Scientist: The target is arsenate reductase from Lactococcus: MIKVYFRGSCGSSRRAFSWFEKYNINVQKYQISKMTRSDLVKLLQLSDEGWKDIIKRPGKSSSEVRDAITYMELLSFNEALDFVLSHPYVLQTPIIIDGNNYLIGYNEDEIRKFLPKEYRRHRLLSE

The starting nanobody, numbered sequentially along its chain, is: EVQLQASGGGLVQAGGSLRLSCAASRSISTIKAMGWYRQAPGKQRELVASITNSGLLFYPDSVKGRFAISRDNAENTVYLQMNSLKPEDTAVYYCNTKFTDGRQFWGQGTQVTVSS

Backbone model:
Amino acid sequence: MIKVYFRGSCGSSRRAFSWFEKYNINVQKYQISKMTRSDLVKLLQLSDEGWKDIIKRPGKSSSEVRDAITYMELLSFNEALDFVLSHPYVLQTPIIIDGNNYLIGYNEDEIRKFLPKEYRRHRLLSE
Amino acid sequence: EVQLQASGGGLVQAGGSLRLSCAASRSISTIKAMGWYRQAPGKQRELVASITNSGLLFYPDSVKGRFAISRDNAENTVYLQMNSLKPEDTAVYYCNTKFTDGRQFWGQGTQVTVSS
């Protein structure tokens, strides 16, 4: 089952929802503040560059977000998890998870990995 | 090198309050954060409060709303106000500084004991 963690003010989150609606794909929608420890650990396990893939870019963020990010880098693994869960504003949105597949942000090509096999076959055949 | 001197521990009844102090030996321009950790017998040390140089606060859920950290930059001192104390708050409390380069410095512990 596909989970989408989102922020209401996030344009990329709205684009992801529109894409899933276009292809009639049901998703579970969660505000980013509802991020769970288990999902965050899973994202870190699946990511190529760890936190860098999942959190906002410091250079493109407010001073509050930059301060939070630079502080969390000084923490142990478990402390950083607890910190992020209590400061979800450091996370990028949307975060899309389905089994071992994930996507951070909206990308029209990458999001297609969430298409069901049946839908992809029928679409190509136009029937 | 930074030396940290923690004080203010003691014995208090459940529901009571204590205020811990931690004085740093000198001003250090690269201090990123100061904080308090605690360790109960047989348990791992855990962070209970921290404050960054810009004033960002962090508390785990176990103490949130009961503990308050504050920082006096003129005195190079950090305080931990502990209210509504519970027996499970019984531990040795350590103060800590973290620098932007990753170095950390620890104070000696001060014992806090909360009786039921």

All structures and binding changes here are computed, not measured.

The first mutant combines L56F, K98Q, F99N and T100A. Binder L56 rests against target A68 and F83, while K98 contacts target L74, which F99 and T100 only graze. What's the binding outcome?

Colleague: A large predicted reduction. The mutant has no reliable placement on the target, and no single replacement can be blamed.

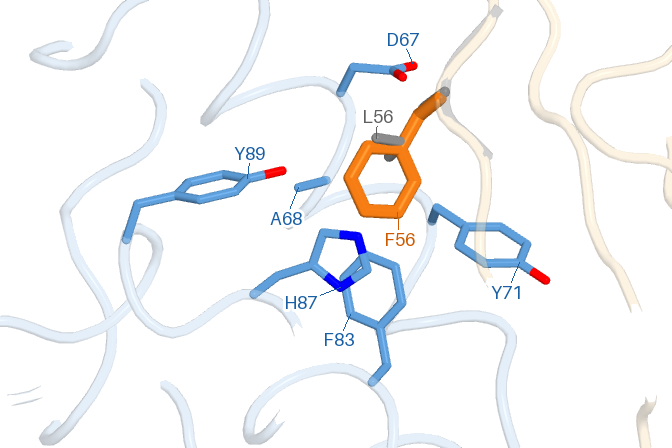
L56F overlaid on the earlier pose near target A68, Y71 and F83, with the old side chain gray, the new one orange and target residues blue. Each close-up shows one of several predicted models, with close polar atoms joined by dashes; the text counts only contacts that most of the models share.

Scientist: Binder A33, in CDR1, touches target Y71. Suppose I claim A33N binds better than the template, our starting design. Agree or disagree?

Colleague: Disagree; it's predicted to bind far worse. No dependable pose emerges. Perhaps asparagine is too large or polar to fit beside that ring.

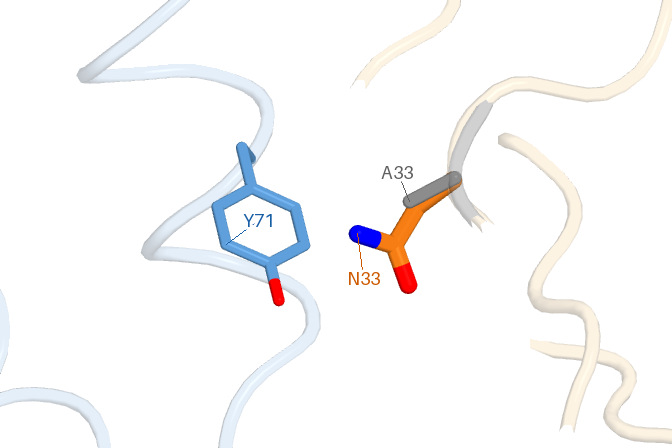
A33N overlaid on the earlier pose beside target Y71.

Scientist: Binder K32 forms a salt bridge with target D67, hydrogen-bonds to T70 and touches Y71 and L74. Next to binder L56, L57 brushes target H87, and F58 meets target D82, F83 and H87. Could K32L, L56I, L57E and F58P together boost binding?

Colleague: No, they're predicted to reduce it. The new contacts are uncertain. Losing the salt bridge or putting proline in place of a ring might hurt, but neither is tested alone.

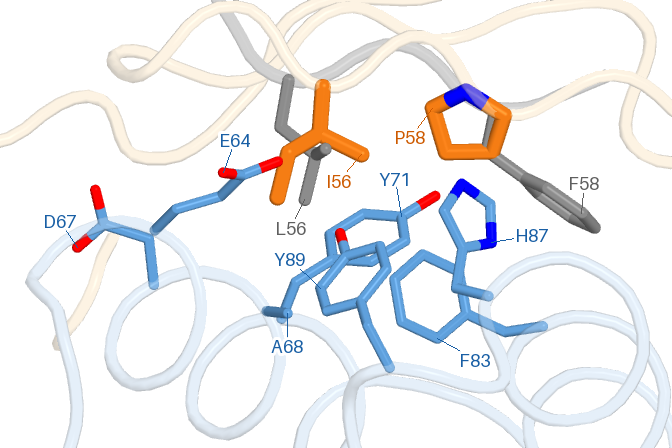
L56I and F58P near target A68, F83 and H87.

Scientist: Binder G102, in CDR3, hardly reaches target L74. How does G102R change affinity?

Colleague: The prediction is that it rises. Arginine hydrogen-bonds to the backbone of target E73, and binder S50 settles against target Y71. A long, positive side chain probably suits this acidic neighborhood. This mutant becomes the template.

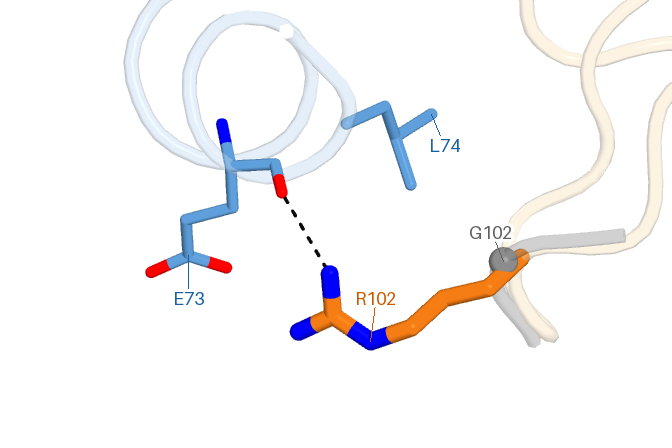
G102R beside target E73 and L74.

Scientist: Is binding lost with R102E, which replaces the arginine bonded to target E73?

Colleague: Yes, predicted binding declines sharply, leaving no clear pose. Glutamate's side chain can't donate that hydrogen bond, and E73 may repel it. We keep R102.

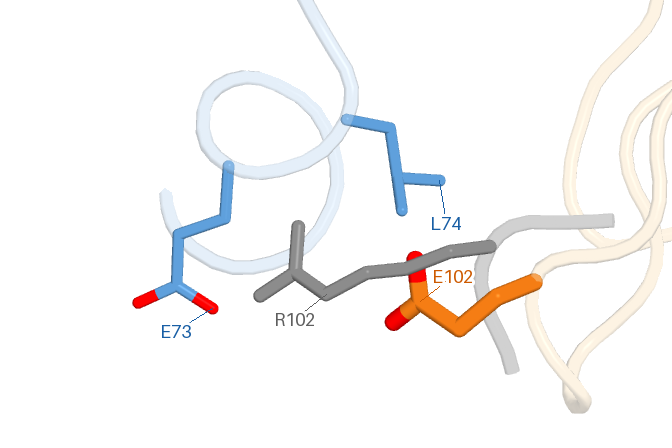
R102E overlaid on the earlier pose beside target E73 and L74.

Scientist: Back to binder L56, against target A68 and F83. What's the outcome of L56I alone?

Colleague: A predicted improvement. Isoleucine keeps both contacts and adds target D67 and H87, so branching nearer the backbone seems to fit better. The earlier combination containing it hid a useful replacement. I56 joins the template.

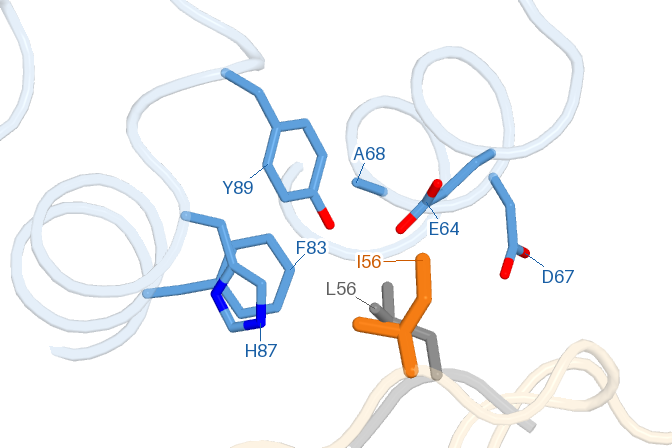
L56I among target D67, A68, F83 and H87.

Scientist: Now take K32T, T52R, L57N and F99L. Binder K32 and T52 both bond to target D67 and touch Y71. The backbone of binder L57 now hydrogen-bonds to target H87, and F99 skims target L74. I claim this mutant beats the template. Agreed?

Colleague: No, its computed binding is far worse, and its position is unresolved. Disturbing two partners of target D67 could contribute, though the effects can't be separated.

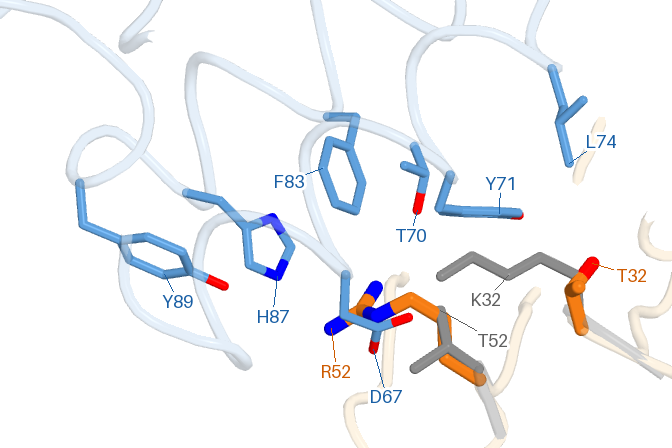
K32T and T52R overlaid on the earlier pose near target D67, T70 and Y71.

Scientist: Binder D101 makes no consistent target contact. Could D101S boost binding?

Colleague: No, it's expected to reduce it greatly, with no trustworthy pose. The contacts don't explain this; the aspartate might help shape CDR3.

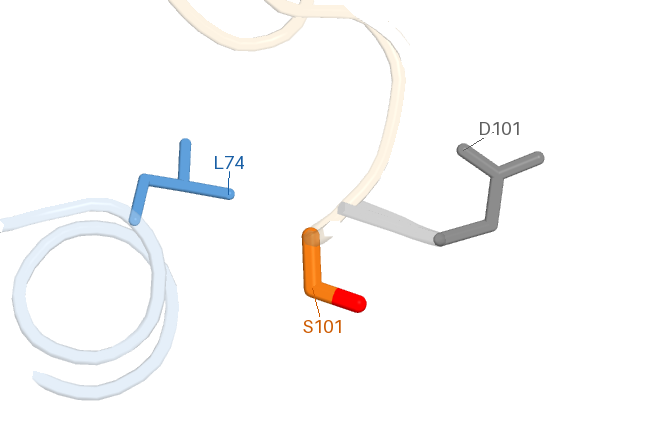
D101S near target L74.

Scientist: Binder K98 lies against target L74. How does K98G change affinity?

Colleague: It lowers predicted affinity steeply, and the complex becomes uncertain. Glycine removes the hydrocarbon stretch that can cover a leucine, and it may also loosen the loop.

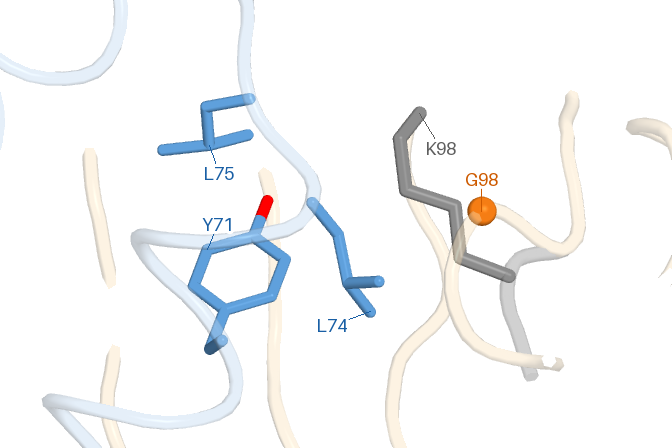
K98G overlaid on the earlier pose near target Y71, L74 and L75.

Scientist: Consider T30S, K32F, T52V and F58Y. Binder T30 has no stable contact, K32 and T52 bond to target D67 beside Y71, and binder F58 meets target D82, F83 and H87. Is binding lost?

Colleague: No, the prediction shows a gain. F32 spans target D67, T70, Y71 and L74, V52 retains target Y71, Y58 keeps the old ring's neighbors, and S30 remains uninvolved. Binder K98 also reaches target Y71, and T100 reaches target T70. Nonpolar packing apparently outweighs the lost salt bridge and hydrogen bonds, though no replacement earns individual credit. All four enter the template.

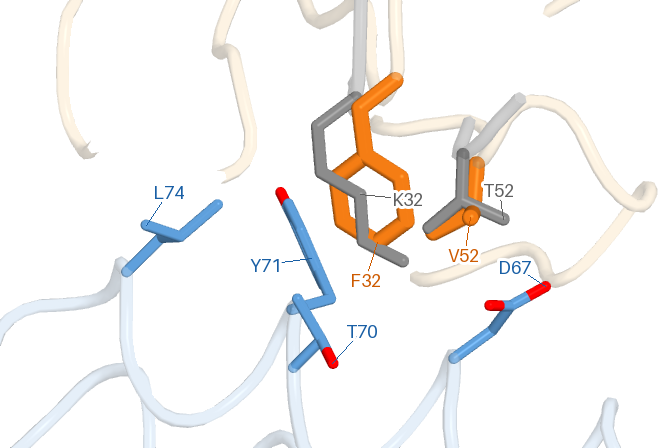
K32F and T52V beside target D67, T70, Y71 and L74.

Scientist: Binder S54 hydrogen-bonds to target D67. What's the binding outcome of S54G?

Colleague: No meaningful predicted shift. Glycine loses the contact, but binder N53 now bonds to D67, which may compensate. The template keeps serine.

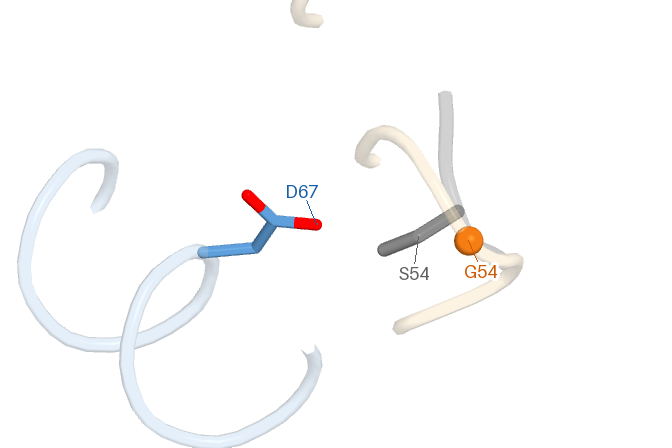
S54G near target D67.

Scientist: S54A also removes the hydroxyl bonded to target D67. Say I claim it binds better than the template. Agree or disagree?

Colleague: Disagree; modelled binding is about equal. Alanine makes no lasting contact, while binder N53 bonds to D67 and leans against it. Again the neighbor seems to stand in, and the template is unchanged.

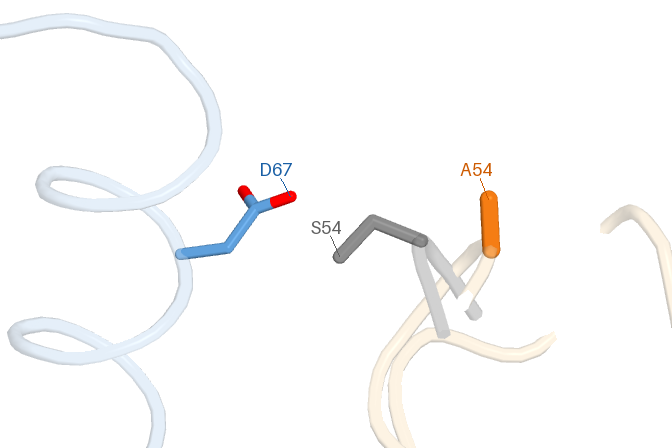
S54A near target D67.

Scientist: Binder F32 covers target D67, T70, Y71 and L74, and I56 meets target E64, D67, A68, F83 and H87. Binder K98 touches target Y71 and L74, and F99 grazes the latter. Could F32L, I56L, K98R and F99I boost binding?

Colleague: No, predicted binding falls a long way, without a credible pose. Undoing L56I and removing the ring at binder position 32 are plausible causes, but this mutant isolates neither.

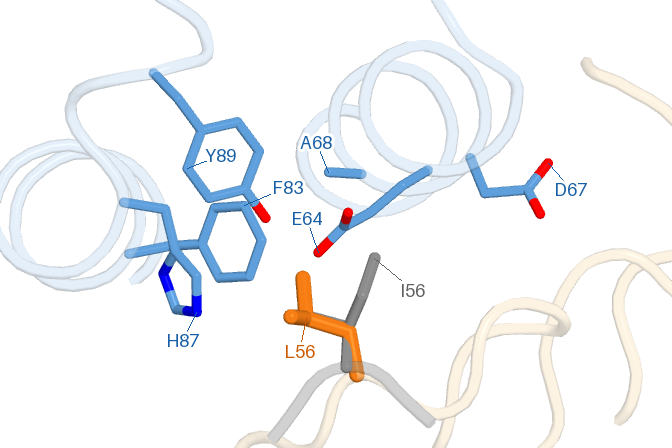
I56L among target E64, D67, A68, F83 and H87.

Scientist: How does F32Y change affinity? It adds a hydroxyl to the ring lying across target D67, T70, Y71 and L74.

Colleague: It lowers the computed affinity. Tyrosine hydrogen-bonds to the side chain of target D67 and the backbones of D67 and Y71. However, binder I56, K98 and T100 lose their contacts with target H87, Y71 and T70, respectively. Satisfying the hydroxyl may shift the binder at the expense of packing elsewhere.

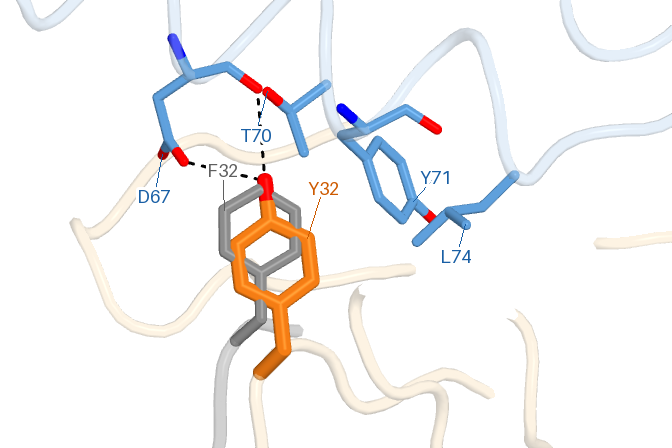
F32Y beside target D67, T70, Y71 and L74.

Scientist: The template still has F32 on that same patch. Is binding lost with F32I?

Colleague: Yes, it's predicted to decline severely. Isoleucine touches target D67 and T70 but misses Y71 and L74. Binder V52 and S54 now press against target D67, which loses its hydrogen bond with S54 and its contact with binder I56. Hydrophobicity alone seems insufficient without the ring's reach and flat face.

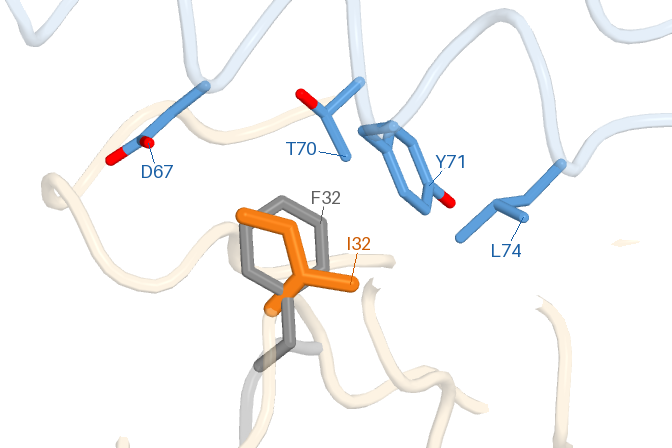
F32I beside target D67, T70, Y71 and L74.

Scientist: Which design comes out best overall?

Colleague: The template carrying T30S, K32F, T52V, L56I, F58Y and G102R. It's predicted to bind far better than the start, and its interface is confidently modelled.

Its sequence is: EVQLQASGGGLVQAGGSLRLSCAASRSISSIFAMGWYRQAPGKQRELVASIVNSGILYYPDSVKGRFAISRDNAENTVYLQMNSLKPEDTAVYYCNTKFTDRRQFWGQGTQVTVSS

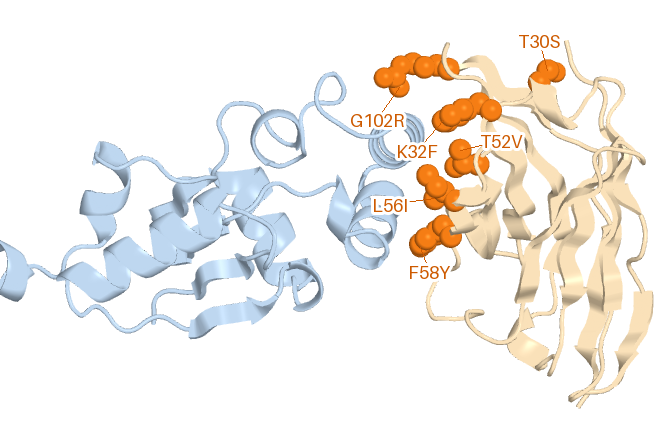
The whole final complex, with the target pale blue, the binder pale orange and side chains that differ from the start as orange spheres.

Scientist: So what does this target want from a binder?

Colleague: The predictions favor close packing on the target helix bearing D67, T70, Y71 and L74. On the binder, that means phenylalanine at 32, supported by small A33, V52 and the long side chain of K98. Isoleucine at 56 links that helix to target F83 and H87, where the binder's aromatic Y58 also sits. At 102, they favor arginine, able to reach the backbone of target E73. Binder position 54 tolerates serine, glycine or alanine.

They argue against tyrosine or isoleucine at 32, asparagine at 33, glycine at 98 and glutamate at 102. They also favor keeping binder D101, despite its lack of direct contact, and avoiding extra hydrogen bonds that come at the cost of the surrounding packing.